Nanobody mutations against a YCII-related domain protein

The target is a bacterial YCII-related domain-containing protein, and the sequence used here may be only one domain of it. The binder is a nanobody of 121 residues, numbered sequentially along the chain. Both the structures and the binding changes described here come from a model's predictions of each complex, not from any laboratory measurement.

Target sequence: MKFVCLGYIDASMWESLPKEEAEKAMEECMAYDNELRKGGNFAGGGALDAPQNGVTLRHQAGQVRVTDGPYTETKEQIGGILLLEARDLNHAIQLMTKHPGVRMGPFEIRPADEAMNLQILEISERLAKETNEI

Starting nanobody: EVQLVESGGGLVQPGGSLRLSCAASGRTSSVYKYGWFRQAPGKGRELVASILTKNDKTYYPDSVEGRFTISRDNAKRMVYLQMNSLRAEDTAVYYCAAKENSSIWGLFDYWGQGTQVTVSS

This is the structural model for those sequences.
């Protein structure tokens, strides 16, 4: 089963770390991601840029409007995502409890909607085939 | 590179006010964020204010929110920390810092020498 793991970070806590400690913490996270890969538990992921470098799109009054920054201003913002392969939610919790990143902020773990994702893929493949037919 | 020089520290009574100044020089146009940090004896370093150079958006932890105000004068290359309603627990060495890396994982790489703030009766 697939799970989306959202890693949140309090940037002020991170920025307060001595440089050597911050670099070591990053190495520990990368090493654990490699352990997840070895176990077949890593399906994808990556670090995100600062929220201030993002944008929010919103449909309003018949048009799409673009504003700078995140949808919501919060103390903790998403710093990274991880797509996790695990047997069930309990197994996902066991794997992510060991992730060094939990010391930098909370992780939100949400099961993927596998039935909906399969349906989305089938529809998308059908529509793509129809576009390419003459 | 960026150089930072703090000034304005000193002795102040509880409930008093103090304004710290930070003179920035060098490649200041590359700075993404300025911050004020403090470190009390035997304690870890703590961010107490930051300001983005893009839009002057500020941040404060709960411990100082409502009492401290960061501001800057870009024309003079100055960063300020206005500290009001000072308490004994605000006693620390205060550092001005600059960050060029806009990543959420980026750290402050340029630091001033620090200025002592002492709050005592």
């Amino acid at each position: 089963m697939k799970f989306v793991c959202l890693g949140y970070i309090d940037a002020s806590m991170w920025e307060s770390l001595p440089k050597e400690e911050a670099e070591k913490a990053m190495e520990e996270c990368m090493a654990y991601d490699n352990e997840l890969r070895k176990g077949g538990n890593f399906a994808g992921g990556g670090a995100l840029d600062a929220p201030q470098n993002g944008v929010t799109l919103r449909h309003q009054a018949g048009q799409v409007r673009v504003t700078d920054g995140p949808y919501t201003e919060t103390k903790e913002q998403i710093g990274g995502i991880l797509l996790l392969e695990a047997r069930d939610l309990n197994h996902a919790i066991q794997l992510m409890t060991k992730h060094p990143g939990v010391r930098m902020g909370p992780f939100e773990i949400r099961p993927a909607d596998e039935a909906m994702n399969l349906q989305i893929l089938e529809i998308s493949e059908r529509l793509a085939k129809e576009t390419n037919e003459i | 590179e960026v150089q930072l020089v703090e000034s304005g520290g000193g002795l102040v009574q509880p409930g008093g006010s103090l304004r710290l100044s930070c003179a920035a020089s060098g490649r200041t146009s590359s700075v993404y964020k300025y911050g004020w940090f403090r470190q009390a004896p035997g304690k870890g370093r703590e961010l107490v204010a930051s300001i983005l150079t893009k839009n002057d958006k500020t941040y404060y932890p709960d411990s100082v929110e409502g009492r401290f105000t960061i501001s800057r004068d870009n024309a003079k290359r100055m960063v300020y920390l206005q500290m009001n309603s000072l308490r004994a627990e605000d006693t620390a060495v205060y550092y001005c810092a600059a960050k060029e890396n806009s990543s959420i994982w980026g750290l402050f790489d340029y630091w001033g020498q620090g200025t002592q703030v002492t709050v005592s009766s």

In the starting model, all three CDR loops and part of the framework touched the target. CDR3 reached furthest: Trp105 sat among the target's Ile9, Trp14, Met26, Ala47, Gly79 and Met104, with Ile104 beside it against Ile9, Asp49 and Ala50. Leu107 lay on Trp14, Lys19 and Ala22. Lys33 in CDR1 and Lys99 in CDR3 both formed salt bridges with the target's Glu15. In CDR2, Leu52 touched Gln52, Lys57 paired with Glu73, and Tyr59 hydrogen-bonded to Ser12. Framework residues Phe37, Arg45 and Leu47 covered the stretch from Ser12 to Leu17.

The first trial made two CDR3 mutations together, aspartate in place of Ser102 and isoleucine in place of Phe108. Ser102 had hydrogen-bonded to the target's Asn53, while Phe108 had rested on Glu15. The pair is predicted to be beneficial, and both mutations were carried into the parent sequence. Asp102 kept the bond to Asn53, although it also brought a negative charge close to the target's Asp49. Ile108 stayed against Glu15 and added a backbone-to-backbone hydrogen bond with it. Lys57 lost its salt bridge with Glu73. The trial cannot say which mutation brought the gain.

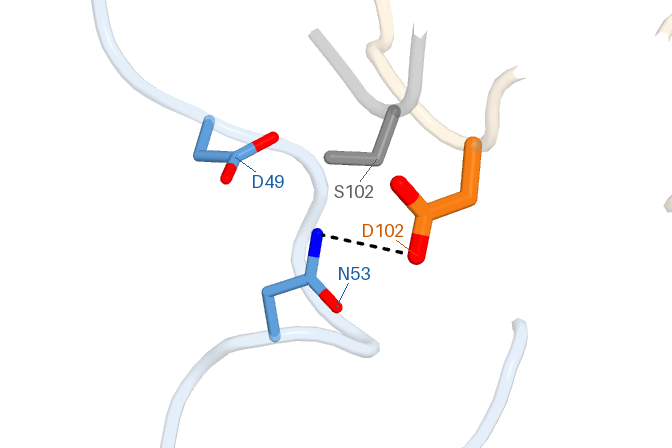
Aspartate in place of Ser102, with the old side chain gray, the new one orange and the target's Asp49 and Asn53 blue. Only one of the repeated predictions is pictured each time, with dashes for its possible hydrogen bonds; the discussion ignores those that don't recur across predictions.

The second trial put serine in place of Tyr32 in CDR1 and asparagine in place of Leu107 in CDR3. Tyr32 had only light contact with the target's Gln52 and Tyr71, whereas Leu107 lay against Trp14, Glu15, Lys19 and Ala22. Together they are predicted to be strongly deleterious, so the parent sequence stood. The model no longer placed the nanobody reliably, leaving no new contacts to read. A polar asparagine probably suits the side of Trp14 less well than leucine, but the two effects cannot be separated here.

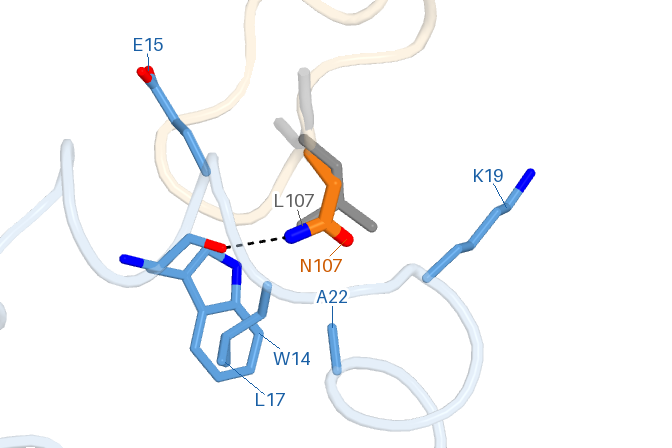
Asparagine in place of Leu107, with the target's Trp14, Glu15, Leu17, Lys19 and Ala22.

Next came lysine in place of Ser103, in CDR3, where the serine had made slight contact with the target's Asp49. This mutation is predicted to be beneficial and joined the parent sequence. Lys103 formed a salt bridge with Asp49, and the binder's Lys33 gained one with Glu73, while Trp105 gave up its contact with Ala47. Opposite charges meeting at Asp49 are the likely reason for the gain.

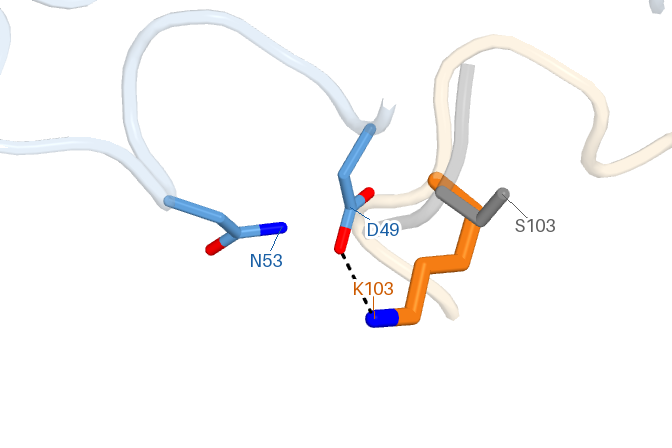
Lysine in place of Ser103, with the target's Asp49 and Asn53.

The fourth trial returned to position 102, with threonine in place of Asp102. In the parent sequence this aspartate lightly touched the target's Asp49, Ala50, Gln52 and Asn53. The change is predicted to be strongly deleterious, and Asp102 was kept. No dependable arrangement of the complex emerged. Since the aspartate's own contacts were so slight, they do not explain the size of the loss.

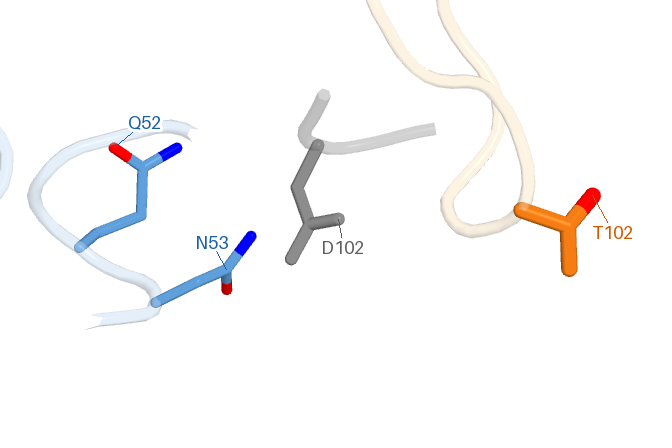
Threonine in place of Asp102, laid onto the earlier design's pose, with the target's Gln52 and Asn53.

Leucine in place of Ile104 was tried fifth. The isoleucine, in the middle of CDR3, had been resting on the target's Ile9, Ala50 and Gln77. The model predicts this mutation to be beneficial, and it was carried forward. Leu104 touched Ile9, Asp49 and Ala50, and its backbone hydrogen-bonded to Asp49. Nearby, the side chain of Trp105 gained a hydrogen bond to the backbone of Leu48. The two residues are equally greasy and equal in size, so the gain probably comes from the different shape of leucine's side chain.

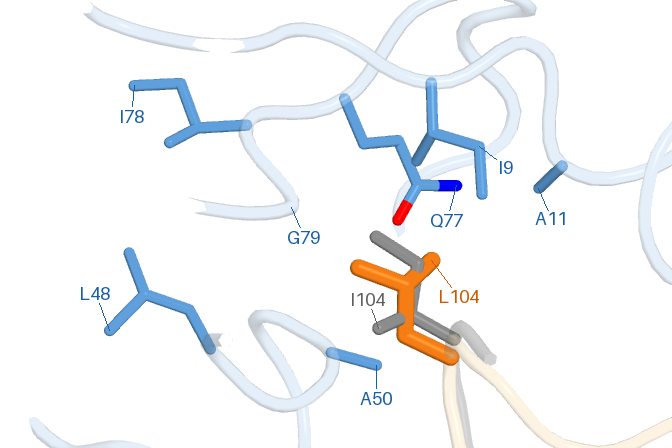
Leucine in place of Ile104, with the target's Ile9, Ala11, Leu48, Ala50, Gln77, Ile78 and Gly79.

In the sixth trial serine took the place of Leu107, which was still lying on the target's Trp14, Glu15, Lys19 and Ala22. On its own, this mutation is predicted to be strongly deleterious, and leucine stayed. Ser107 kept only faint contact with Lys19 and Ala22. Contacts elsewhere went too, including the backbone hydrogen bonds of Leu104 to Asp49 and of Ile108 to Glu15. Serine is small and polar, so it likely could not replace the nonpolar surface that leucine offered to Trp14.

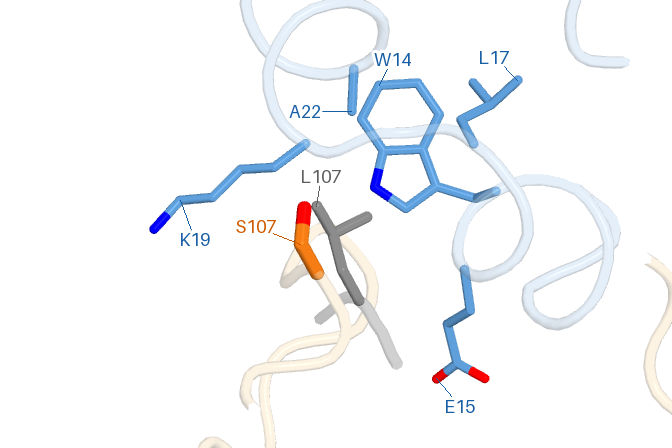
Serine in place of Leu107, with the target's Trp14, Glu15, Leu17, Lys19 and Ala22.

Trial seven placed arginine in place of Tyr59, in CDR2, where the tyrosine lay against the target's Glu73. The prediction here is deleterious, though less severely than for serine at 107, and the parent sequence was unchanged. Arg59 found no lasting contact with the target, despite the acidic residue close by. Leu52 also let go of Tyr71, and Leu104 lost its backbone bond to Asp49. A favorable charge was evidently not enough here, perhaps because it did not make up for the lost aromatic surface.

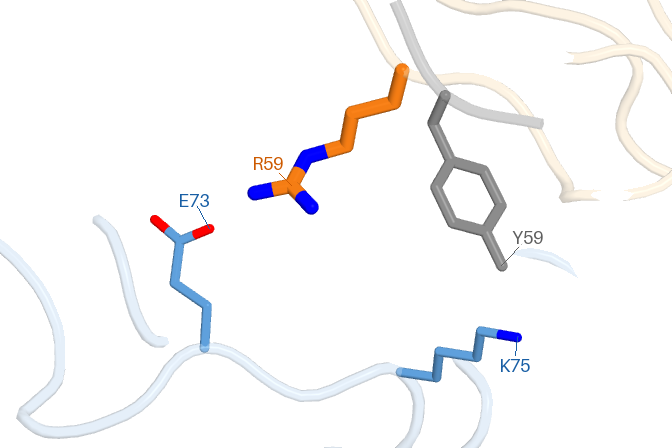
Arginine in place of Tyr59, with the target's Glu73 and Lys75.

The eighth trial combined lysine in place of Ser50, in CDR2, with isoleucine in place of Trp105, in CDR3. Ser50 had brushed the target's Glu73. Trp105 touched Ile9, Trp14, Met26, Ala47, Gly79 and Met104, and also hydrogen-bonded to the backbones of Leu48 and Gly79 through its side chain and to Trp14 through its own backbone. The pair is predicted to be strongly deleterious and was dropped, with the binder's position left uncertain. Isoleucine is smaller than tryptophan and cannot form those side-chain hydrogen bonds, which may account for part of the loss. The share due to Lys50 is unknown.

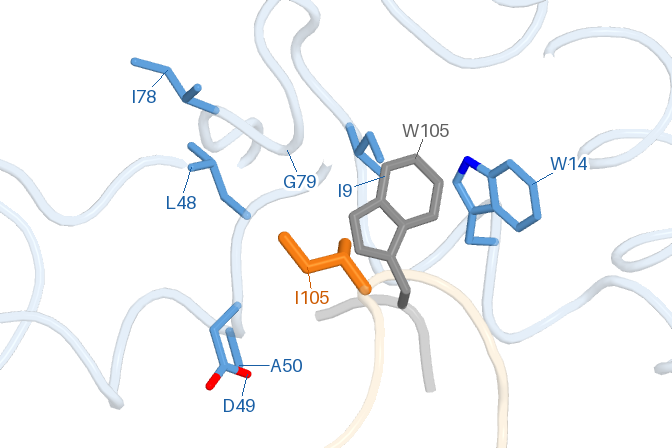
Isoleucine in place of Trp105, with the target's Ile9, Trp14, Leu48, Asp49, Ala50, Ile78 and Gly79.

Trial nine tested asparagine in place of Lys99, the CDR3 residue whose salt bridge held the target's Glu15. A strongly deleterious effect is predicted, and the lysine remained. The model gave no trustworthy placement for the variant. Asparagine carries no charge, so it could not have kept the salt bridge, and that is the likeliest cause.

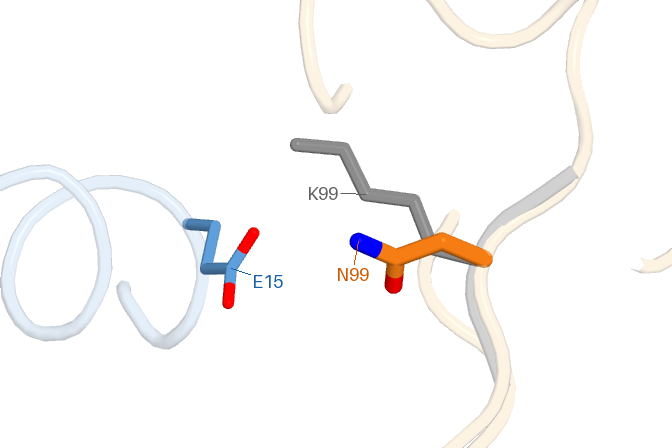
Asparagine in place of Lys99, laid onto the earlier design's pose, with the target's Glu15.

Two mutations made up trial ten: leucine in place of Tyr32 and asparagine in place of Lys103. By now Tyr32 hydrogen-bonded to the target's Gln52, and Lys103 held its salt bridge with Asp49. The combination is predicted to be strongly deleterious, so neither was kept, and again the complex had no well-defined pose. Leucine cannot make the tyrosine's side-chain hydrogen bond, and asparagine cannot make the lysine's salt bridge. Either loss, or both, could be responsible.

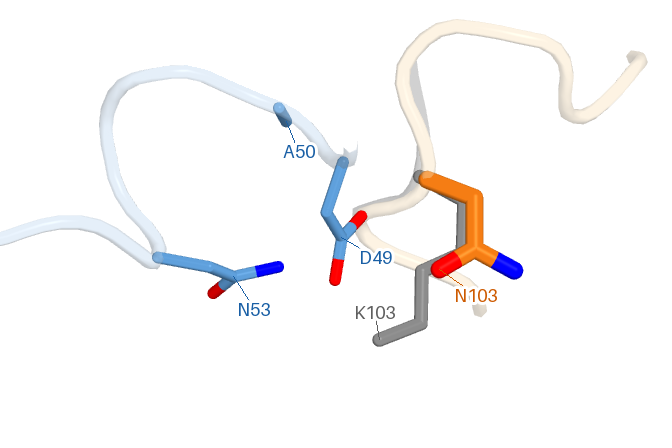
Asparagine in place of Lys103, with the target's Asp49, Ala50 and Asn53.

Arginine in place of Ser50 followed, this time as a single mutation. The serine still made only marginal contact with the target's Glu73. Even so, the mutation is predicted to be strongly deleterious, and Ser50 was retained. No credible set of contacts replaced the old ones. Arginine's charge is opposite to that of Glu73, so charge alone would not have suggested this result; its much greater bulk may be what the site could not take.

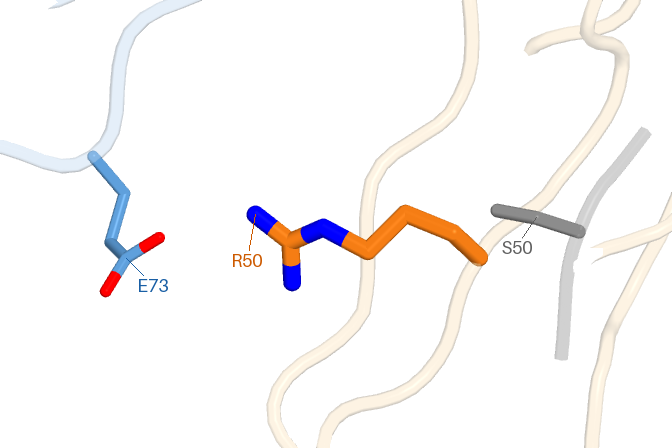
Arginine in place of Ser50, with the target's Glu73.

Trial twelve paired isoleucine in place of Tyr59 with methionine in place of Leu104. Tyr59 lay on the target's Glu73; Leu104 touched Ile9, Asp49 and Ala50 and held its backbone bond to Asp49. Together they are predicted to be deleterious, and the parent sequence was left alone. Ile59 made no steady contact. Met104 kept its predecessor's neighbors and added Gly79, but the backbone bond to Asp49 was gone. Isoleucine lacks the broad aromatic ring of tyrosine, which may matter at position 59, though the trial does not divide the loss between the two sites.

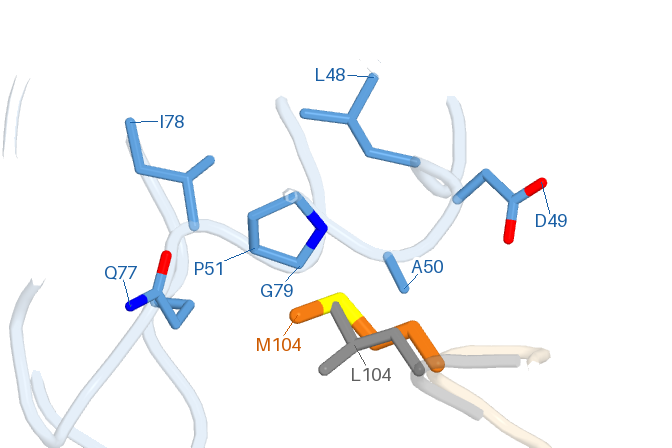
Methionine in place of Leu104, with the target's Leu48, Asp49, Ala50, Pro51, Gln77, Ile78 and Gly79.

In trial thirteen, phenylalanine replaced both Tyr32 in CDR1 and Leu52 in CDR2. Tyr32 had its hydrogen bond to the target's Gln52, and Leu52 rested on Tyr71. This pair is predicted to be beneficial, and both mutations entered the parent sequence. Phe32 gave up the hydrogen bond but lay against Gln52 and Tyr71, while Phe52 covered Tyr71, Thr72 and Glu73. Lys33 and Ser50 also came into contact with Glu73. Extra aromatic surface around Tyr71 is a reasonable explanation, with the credit shared between the two.

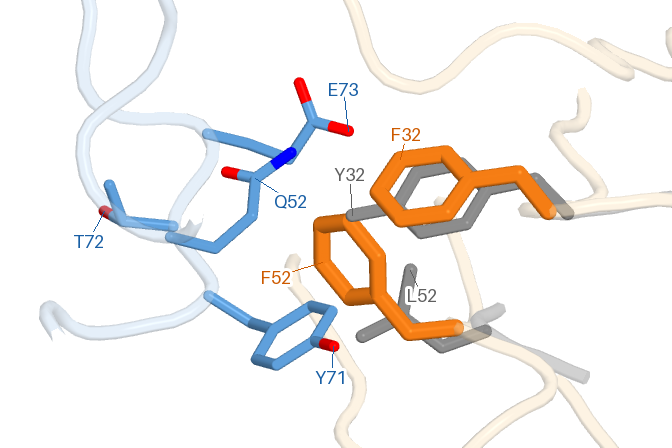
Phenylalanine in place of Leu52 and of Tyr32, with the target's Gln52, Tyr71, Thr72 and Glu73.

Trial fourteen went back to Lys99, now with tyrosine in its place. The lysine was still paired with the target's Glu15. The mutation is predicted to be strongly deleterious, and Lys99 was kept. As with asparagine, the model lost any firm placement. Tyrosine is large but normally uncharged, so size did not substitute for the positive charge that Glu15 appears to call for.

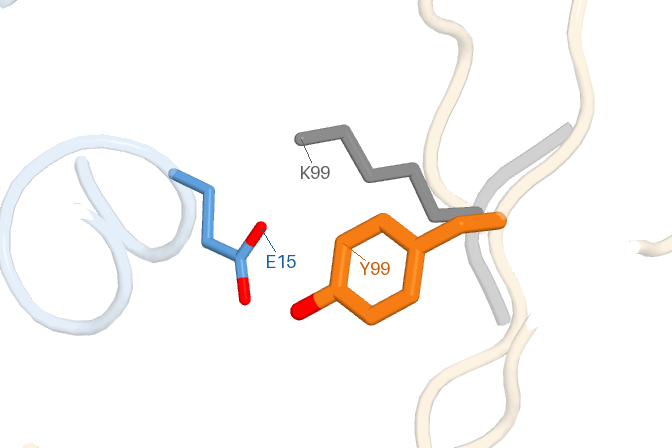
Tyrosine in place of Lys99, laid onto the earlier design's pose, with the target's Glu15.

The fifteenth trial reversed two earlier changes at once, with isoleucine in place of Leu104 and phenylalanine in place of Ile108. Leu104 lay on the target's Ile9, Asp49 and Ala50 and was backbone-bonded to Asp49; Ile108 touched Glu15 and shared a backbone hydrogen bond with it. The double reversal is predicted to be strongly deleterious, and both residues stayed as they were. The predicted complex became unreliable. Both residues had occurred in the starting design, so the contacts do not explain why the loss was so large.

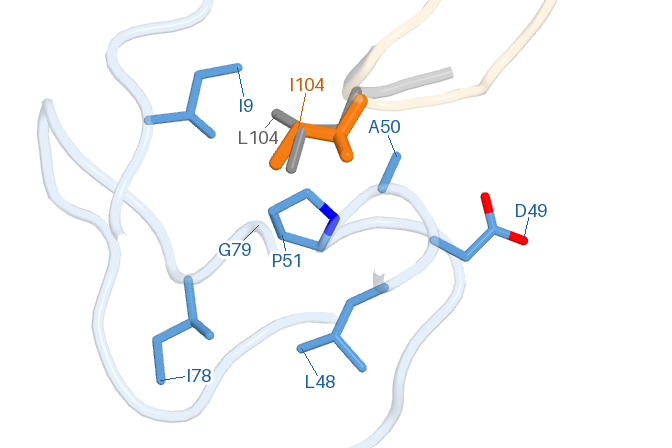
Isoleucine in place of Leu104, with the target's Ile9, Leu48, Asp49, Ala50, Pro51, Ile78 and Gly79.

Trial sixteen joined isoleucine in place of Phe32 with alanine in place of Asp102. Phe32 rested on the target's Gln52 and Tyr71, and the backbone of Asp102 hydrogen-bonded to Gln52 and Asn53. The outcome is predicted to be strongly deleterious, and neither was adopted. Ile32 lost steady contact, and Ala102 kept only the backbone bond to Asn53. Lys33 and Ser50 moved off Glu73, and Lys57 lost its hydrogen bond to the backbone of Tyr71. Losing the aromatic ring near Tyr71 probably contributed, but alanine's part cannot be separated.

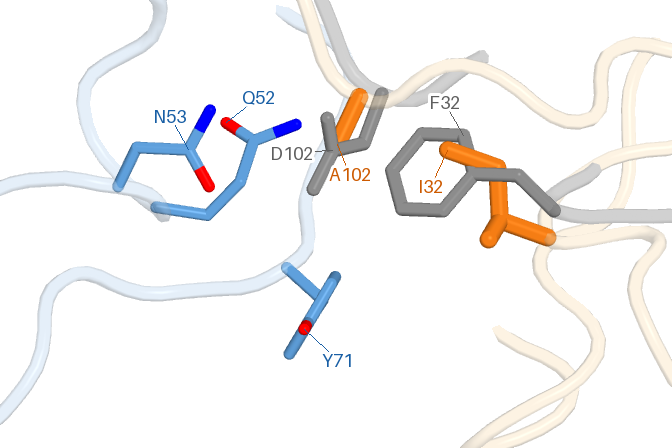
Alanine in place of Asp102 and isoleucine in place of Phe32, with the target's Gln52, Asn53 and Tyr71.

The best design overall was therefore the parent sequence as it stood after trial thirteen. It carries Phe32, Phe52, Asp102, Lys103, Leu104 and Ile108, and its predicted gain over the starting nanobody is large.

Final nanobody: EVQLVESGGGLVQPGGSLRLSCAASGRTSSVFKYGWFRQAPGKGRELVASIFTKNDKTYYPDSVEGRFTISRDNAKRMVYLQMNSLRAEDTAVYYCAAKENDKLWGLIDYWGQGTQVTVSS

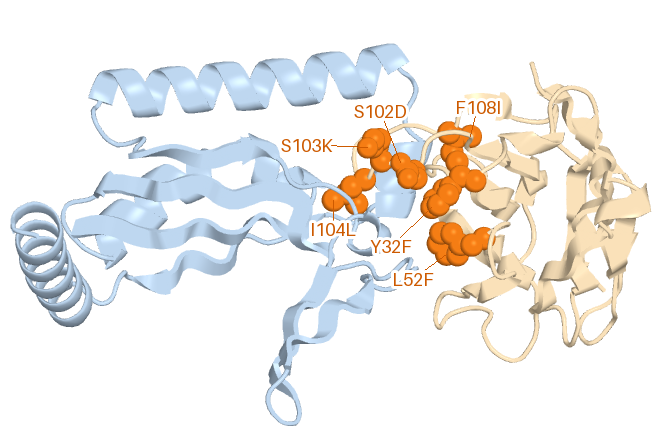
The whole final complex, with the target pale blue, the binder pale orange and the side chains that differ from the start shown as orange spheres.

For this target, the predictions favor a CDR3 that presents nonpolar side chains flanked by positive charges. Leu107 should stay nonpolar against the target's Trp14 and Ala22, since serine alone was enough to spoil the interface. Trp105 fills the largest contact area and is best left in place, though its only replacement was tested alongside another mutation. At 104, leucine was favored over isoleucine in a direct comparison; methionine was tried only in a pair.

The acidic residues call for lysines. Lys99 facing Glu15 tolerated neither asparagine nor tyrosine, and Lys103 facing Asp49 improved on serine. Positive charge is not welcome everywhere near Glu73, however: arginine was unfavorable at both 50 and 59. Position 50 is best kept as the small serine, and position 59 as tyrosine.

Around Tyr71, aromatic residues at 32 and 52 are favored as a pair. Serine, leucine and isoleucine at 32 all appeared in unfavorable trials, but never alone. Aspartate is the safest choice at 102, where threonine failed by itself for reasons the contacts do not show. Isoleucine at 108 is supported only by paired mutations, so that preference is the least certain.